The surface covered by this binder combines helices, strands and loops, with hydrophobic side chains lying among charged ones. It belongs to a ubiquitin-like protease family profile domain-containing protein from Setaria, and the sequence shown may be a single domain of that protein.

Target: MGTGSCSTSTSTGEKKGEEWVLSHGDVVLIRSDLAILRGPRFINDRLIAFYFAHLSADLGDDLLLLPPSIPYLLYNLPDPASIAEPLRLASRRLVLLPVNDNPDASVPEGGSHWTLLVIDNTTSPSGPRFVHHDSIRGAPNLPVASHLADALRPLLQSDSRSRATVPVVEGPTPMQPNGYDCGVYVMAIARAICGWWKSGHGGHRGGDWFEAVGREVNADSVKAMRGELLQLINTLIQDKAKASSTSEGNKTSNTD

The binder is a helical miniprotein of 64 residues.

Starting design: MTEEEYYDVFEEMLKRFGIDPKNLSPRVQYQLLIGLVDVSPDISEEEKKEYKKAARKYLRKKQQ

Folding the sequences together gives this model.
């Protein structure tokens, strides 16, 4: 907490909220992102991207967690199947796609609801499926998720010209009790799915993550998760600071 | 590639998406650029790292 207080640039009215506090993989977090975690506030795409990158660090190629910008691009592009080919969606076991209800690319951060769409290539003998998790009763994002699923369906049958159906299933999902935690539910569900995958990886017998999500994701664990994310971010900031201070002393290597 | 060459590529990527950058905050522009680099079929994995470094510099420049 207090290390920021030694800064001489604490002038009033300055854009302190825009200060870069962490670069983690491809994600840049600013001070105002951390402020979102502290309050009862709507989670932005940057925090979801950060957490998905964090979860991805110890996963192999079987699970692909996409940052929110990718589903956003795929939803809005004219030929999403062609653009998404490098992601190799059909060769993954699971793909996690954050879904936002923002219908208008010209209005930055205009969405009001985050949900999770999962491409499930682990089902046998049924073939692949999309599973949608919506923490609001009635699954208000199902139409948006279905539109995205329609765009991606051709990629899941790359060796076939037939129009086989890949169904969209509304998965059982713990319900959020407030209007601002949907993004935390997305991150908590993703955490539960990753944990389920890792615990069953060596002996997987065709189950799914539904029971794990139901057991692990609830209002209490979601409430705790904001603090857990803040602690994680602070730890990573400290780790980067330590790495910077130790790299200065290693000058014994010769030059080319 | 020079910084200017990377910035030209970024402008072309945004133009392909059809979104006027003036309507997007620098943070949203950056996230979209990272996504576009990740899905670009003509860029090797090593080249993607260099593009992403340049994208971070682009973001910082836009915030000034």
């Amino acid at each position: 907490m207090g290390t920021g207080s030694c800064s001489t640039s604490t002038s009033t009215g300055e854009k302190k909220g825009e200060e870069w506090v962490l670069s983690h993989g491809d994600v840049v977090l600013i001070r105002s992102d951390l402020a979102i975690l502290r309050g009862p506030r709507f989670i932005n795409d940057r925090l979801i991207a950060f957490y998905f990158a964090h979860l991805s660090a110890d996963l192999g190629d079987d699970l692909l967690l996409l940052p929110p910008s990718i589903p956003y691009l795929l939803y809005n592009l004219p030929d999403p199947a062609s653009i998404a080919e490098p992601l190799r969606l059909a060769s993954r076991r699971l793909v996690l796609l954050p879904v936002n209800d923002n219908p208008d690319a010209s209005v930055p951060e205009g969405g009001s609801h985050w949900t999770l769409l999962v491409i499930d290539n682990t089902t046998s003998p049924s073939g692949p499926r999309f599973v949608h998790h919506d923490s609001i009763r009635g699954a208000p994002n199902l139409p948006v998720a279905s539109h995205l699923a329609d765009a991606l369906r051709p990629l899941l049958q790359s060796d076939s010209r037939s129009r086989a159906t890949v169904p969209v299933v509304e998965g059982p999902t713990p319900m959020q009790p407030n209007g601002y935690d949907c993004g935390v539910y997305v991150m908590a569900i993703a955490r539960a799915i990753c944990g389920w995958w890792k615990s069953g990886h060596g002996g997987h017998r065709g189950g799914d993550w539904f029971e794990a999500v139901g057991r692990e994701v609830n209002a209490d664990s979601v409430k705790a998760m904001r603090g857990e994310l803040l602690q994680l971010i602070n730890t990573l900031i400290q780790d980067k600071a330590k790495a910077s201070s130790t790299s200065e002393g290693n000058k014994t290597s010769n030059t080319d | 590639m020079t910084e200017e060459e990377y910035y030209d590529v970024f402008e072309e990527m945004l133009k392909r998406f059809g979104i006027d950058p003036k309507n997007l905050s620098p943070r949203v522009q950056y996230q979209l650029l990272i996504g576009l680099v990740d899905v670009s079929p003509d860029i090797s994995e090593e080249e993607k790292k260099e593009y992403k470094k340049a994208a971070r510099k682009y973001l910082r420049k836009k915030q000034q």

Each mutant is made from the best design so far and ranked against it. All structures are computed, and every gain, loss or tie is likewise an estimate rather than a measurement.

The first mutant combines V28I and D38L in the binder's second helix, and its predicted engagement with the target fades. Binder Val28 rests against the target's Pro108 and Glu109, whereas Ile28 finds no steady partner, and binder Leu24 also loses Pro108. Leu38 removes a negative charge near target Asp26 but hardly reaches that residue. Lost loop packing may outweigh this relief and the new contacts of binder Phe17 and Ile19, although neither substitution can be blamed alone. Both are set aside.

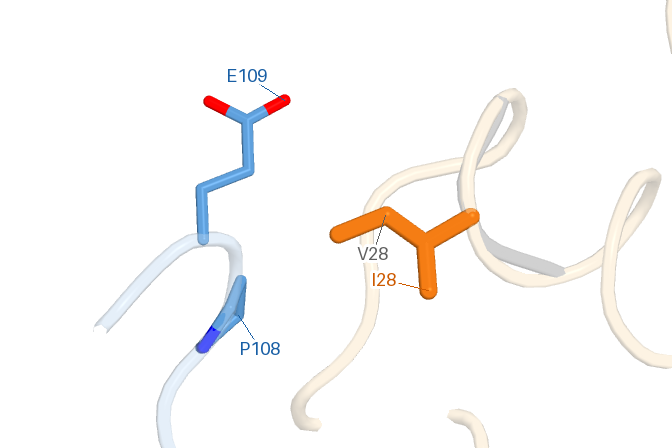
V28I beside target Pro108 and Glu109, with the old side chain in gray, the new one in orange and target residues in blue. Here and below, any dashes link polar atoms that lie close in one sampled model; the text follows the consensus of the predictions, so the two can differ.

L32P, in the same helix, leaves a far weaker predicted binder. Leu32 lies against target Tyr72 and Leu73, but with proline the binder cannot be placed reliably. Proline lacks the backbone amide hydrogen that helical bonding needs, so it probably disturbs the helix as well as removing hydrophobic contact.

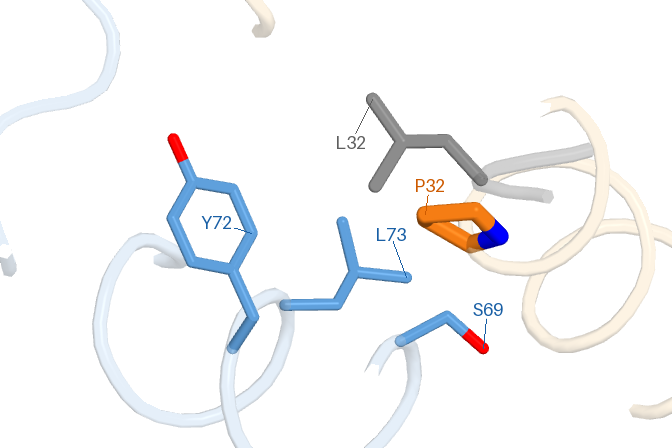
L32P near target Ser69, Tyr72 and Leu73.

With Q31H in place, one position earlier, the binder is predicted to underperform the starting design. Gln31 makes a backbone hydrogen bond to target Ser69, while His31 instead leans on target Val27 and Arg46. Binder Pro41 also meets target Pro86. The added packing apparently fails to make up for the flexible glutamine and its polar contact.

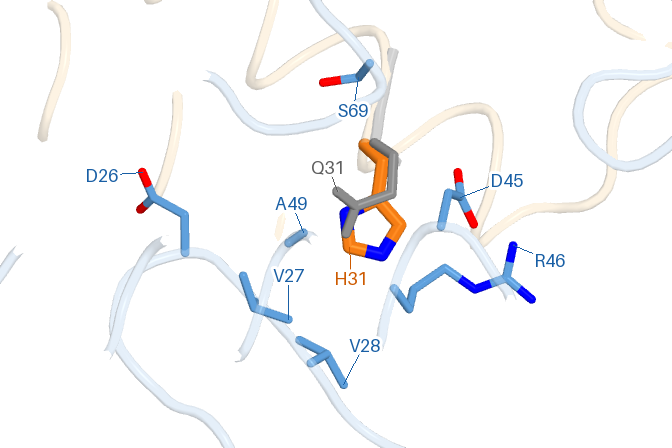
Q31H among target residues including Val27, Asp45, Arg46 and Ser69.

If we introduce K52T in the third helix, the modelled binding becomes much looser. Lys52 lies along target Asp26 and forms a salt bridge with it. Threonine is short and uncharged, and the mutant has no convincing placement on the target, which suggests that this charge pair is an anchor. The starting design remains the best so far.

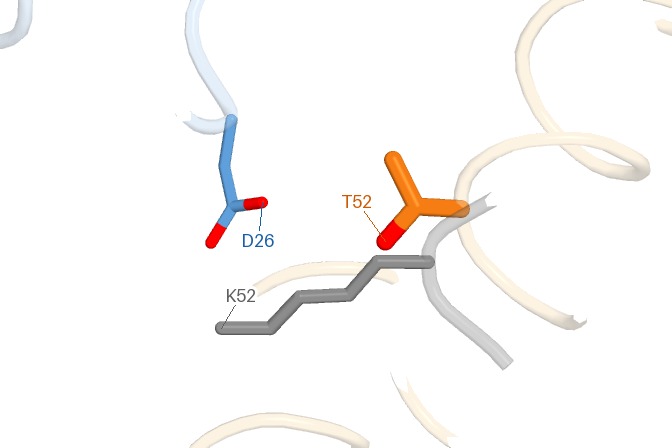
K52T beside target Asp26.

The R56K mutant's engagement with the target is predicted to intensify. Arg56, a turn farther along the third helix, only grazes target Trp20, Gly25 and Val28. Lys56 settles against Trp20 and hydrogen bonds to target Ser23 and the backbone of Gly25. The charge is unchanged, so the likely advantage is fit: a compact amine may suit this spot better than a broad guanidinium group. R56K is carried forward.

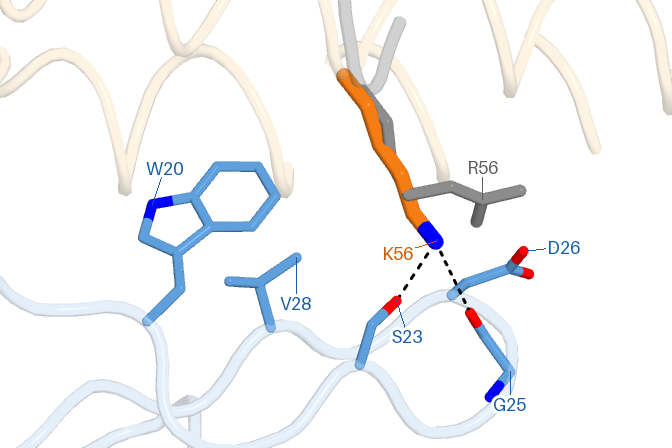
R56K with target Trp20, Ser23, Gly25, Asp26 and Val28.

I34M, in the second helix, yields a weaker predicted binder than the R56K design. Both side chains touch target Asp26, and binder Pro41 gains contact with target Pro86. These contacts do not explain the decline. Ile34 stays.

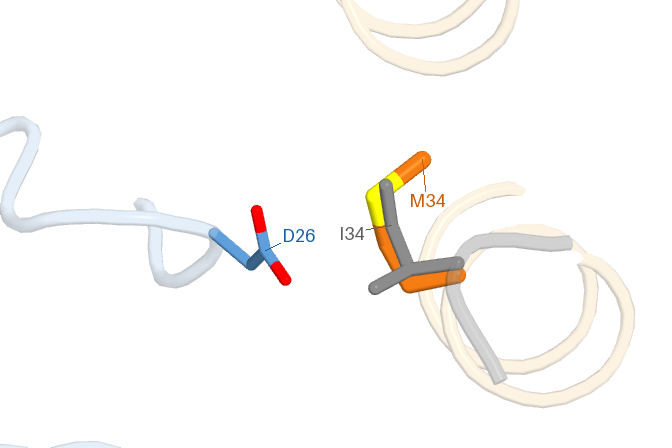
I34M beside target Asp26.

With V39L in the second helix, the mutant is expected to outbind the best design so far. Val39 touches target Ile83 and Leu87. Leucine keeps both and extends to target Ile70 and Leu73, so its extra carbon seems to fill the hydrophobic pocket among these helical residues more completely. V39L joins R56K.

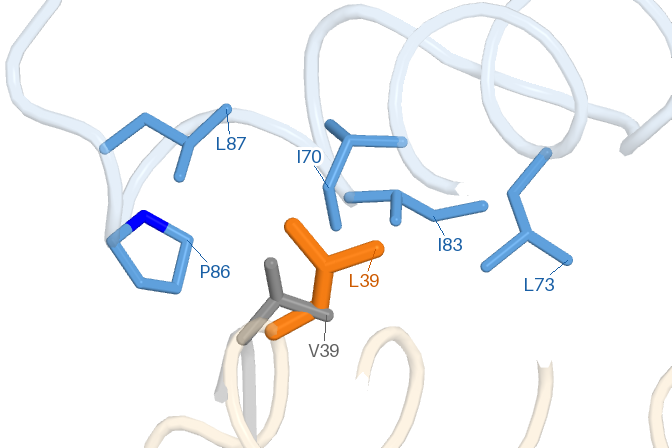
V39L among target Ile70, Leu73, Ile83, Pro86 and Leu87.

Introducing G35N, one turn earlier, gives much looser computed binding. Gly35 makes only glancing contact with target Ser69, Ile70 and Leu73. Asn35 hydrogen bonds to Ser69 and presses on Ile70, but binder Leu39 loses Ile70 and binder Lys56 loses its contact with target Val28. Glycine probably lets the helix approach closely, so a larger residue can make contacts of its own while spoiling others. Gly35 is retained.

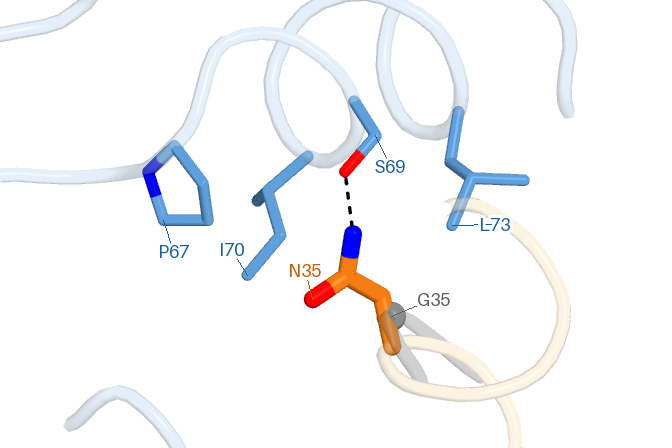
G35N near target Pro67, Ser69, Ile70 and Leu73.

Predicted engagement strengthens in the R27M mutant. Arg27, early in the second helix, forms a salt bridge with target Asp33, hydrogen bonds to the backbone of target Val28 and touches target Ile30, but it also lies against the positively charged target Arg46. Methionine gives up the polar bonds and rests on the target's Val28 and Arg46. Binder Gln31 gains a hydrogen bond to Arg46, while binder Leu59 loses target Val28. Relief of repulsion plausibly outweighs the losses, and R27M is kept.

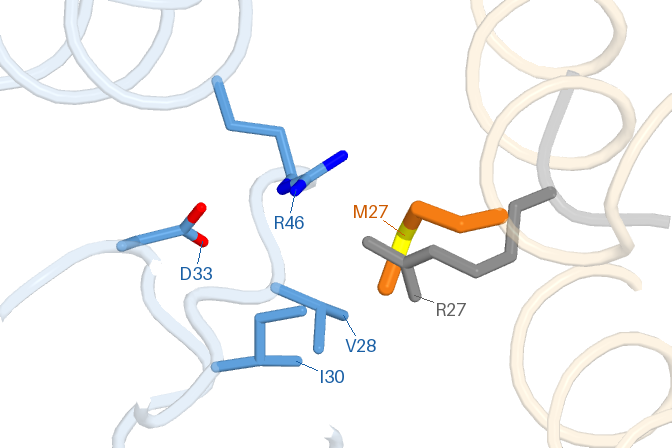
R27M with target Val28, Ile30, Asp33 and Arg46.

M27L leaves a binder predicted to be about equally good. Leucine preserves the contacts with target Val28 and Arg46 and adds target Ile30, without evident benefit. Either uncharged, hydrophobic side chain seems to serve here, and Met27 remains.

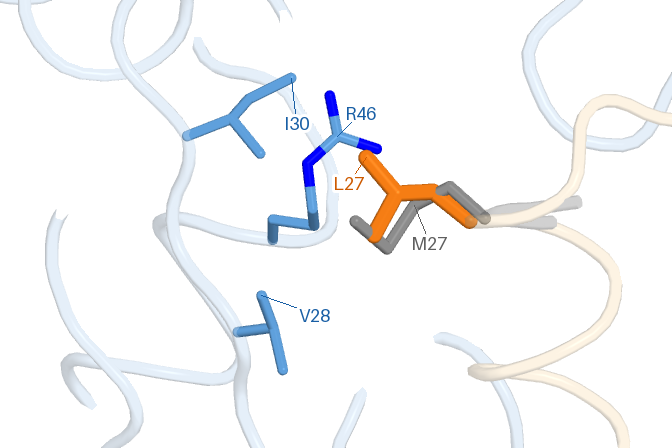
M27L with target Val28, Ile30 and Arg46.

With L39W in place, the binder is predicted to fall far short of the best design so far. Tryptophan touches all of leucine's partners and also target Leu74, yet binder Tyr30 stops packing against target Asp26. The bulky indole may overfill the pocket and displace the second helix, so touching more residues need not mean fitting better.

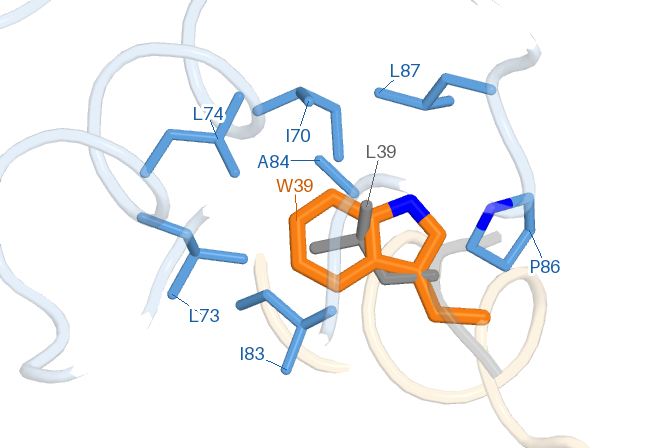
L39W among target residues including Ile70, Leu73, Leu74, Ile83 and Leu87.

If we introduce L39Q instead, we see much looser predicted binding than with leucine. Glutamine keeps target Ile83 and Leu87 but loses Ile70 and Leu73, and a new contact between binder Phe17 and target Ile83 does not compensate. Placing a polar amide among hydrophobic side chains is probably costly. Leu39 stays.

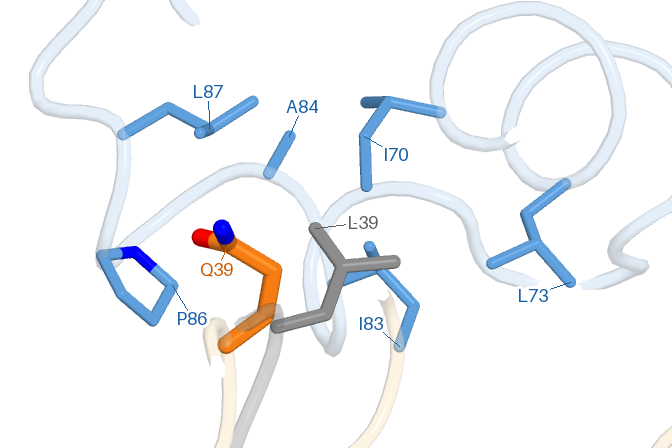
L39Q among target residues including Ile70, Leu73, Ile83 and Leu87.

The Y30E mutant's computed engagement fades sharply. From the second helix, Tyr30 lies against target Asp26 and Val28 and hydrogen bonds to the Asp26 backbone. Glutamate holds no lasting contact, and the binder shifts: its Leu24 leaves target Pro108, its Met27 leaves target Val28, and its Gln31 loses the bond to target Arg46. Removing the ring and adding negative charge near Asp26 may both contribute. Tyr30 is retained.

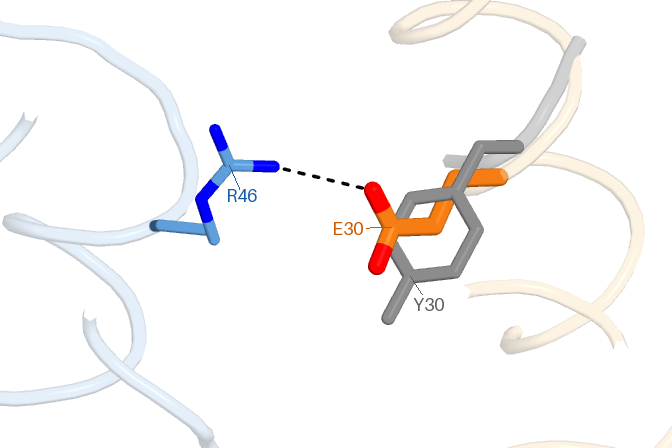
Y30E with target Arg46, the old binder overlaid on the new pose.

K56S weakens the binder's predicted hold. Lys56 reaches from the third helix to target Trp20 and Val28 and bonds to target Ser23 and Gly25, whereas serine merely brushes Trp20. Taken with the arginine comparison, this suggests that the site needs both lysine's reach and its compact tip. Lys56 stays.

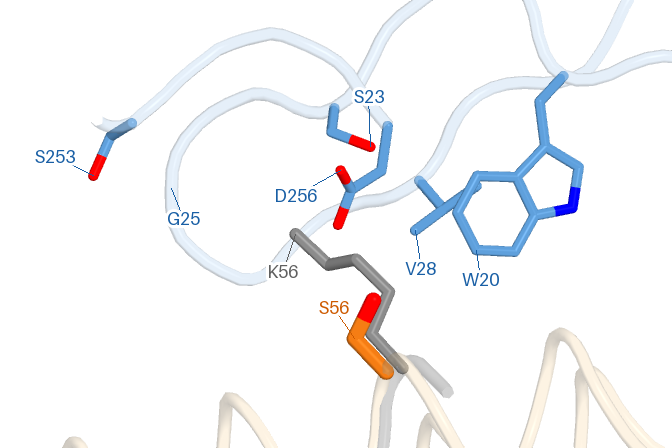
K56S with target residues including Trp20, Ser23, Gly25 and Val28.

With F17N and I19F together, the mutant is predicted to outbind the best design so far. Binder position 17, in the first helix, touches target Leu77 as either phenylalanine or asparagine. In the following loop, Ile19 scarcely reaches target Leu73, while Phe19 spreads over target Tyr72, Leu73 and Leu77. This aromatic packing is a plausible explanation, but neither substitution is tested alone, so the credit belongs to the pair. Both are carried forward.

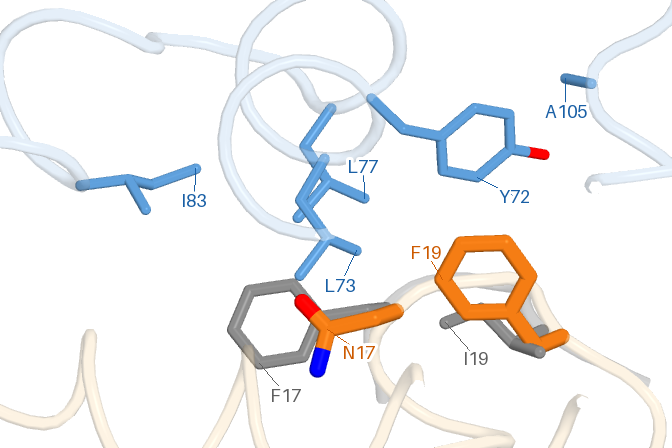
F17N and I19F near target Tyr72, Leu73, Leu77, Ile83 and Ala105.

Introducing L39A loosens the modelled binding greatly. Alanine retains only target Ile83, giving up Ile70, Leu73 and Leu87, although binder Leu24 picks up target Ser106. A methyl group presumably leaves much of the pocket empty, and the substitution is set aside.

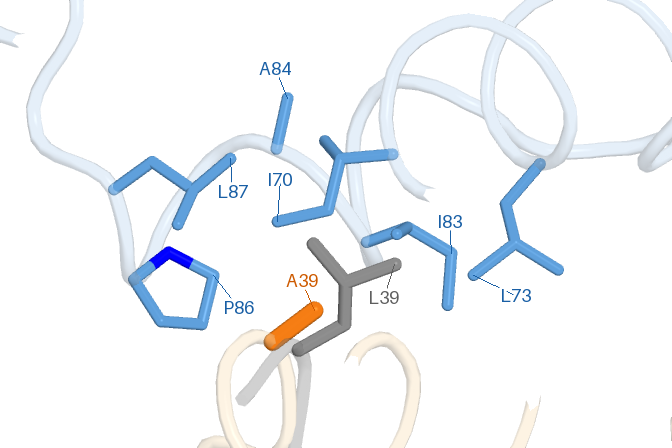
L39A among target residues including Ile70, Leu73, Ile83 and Leu87.

The best design overall carries F17N, I19F, R27M, V39L and R56K. It ranks far above the starting design, and its interface is predicted with confidence.

Final design: MTEEEYYDVFEEMLKRNGFDPKNLSPMVQYQLLIGLVDLSPDISEEEKKEYKKAAKKYLRKKQQ

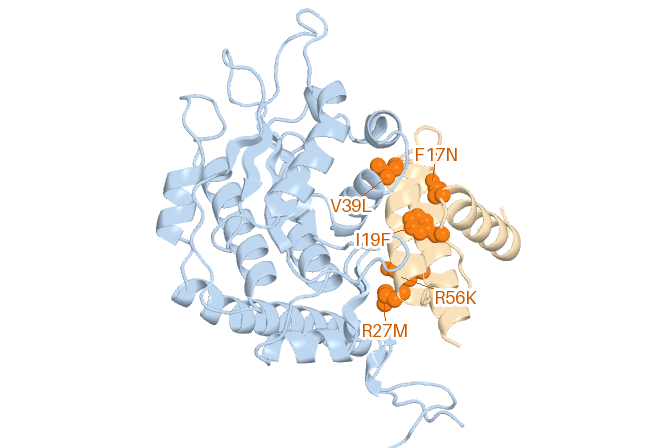
The final complex, with the target in pale blue, the binder in pale orange and side chains that differ from the start as orange spheres.

Against this target, the predictions favor a binder whose second helix lies close to the hydrophobic surface, with Leu32 in an unbroken helix, glycine at 35 and a medium-sized aliphatic residue at 39, where leucine leads those tried. Nearby, they favor binder Phe19 over target Tyr72, Leu73 and Leu77, in combination with binder Asn17. Facing target Arg46, they prefer an uncharged methionine or leucine at binder position 27 and glutamine at 31. Around target Asp26 and Trp20, they favor the ring of binder Tyr30, isoleucine at 34, the salt bridge of Lys52 and the hydrogen bonds of Lys56.

The same predictions argue against proline at binder position 32, asparagine at 35, a small, polar or very bulky residue at 39, and short replacements for either lysine. They also disfavor arginine at 27 and glutamate at 30, each of which places a charge near a like charge on the target.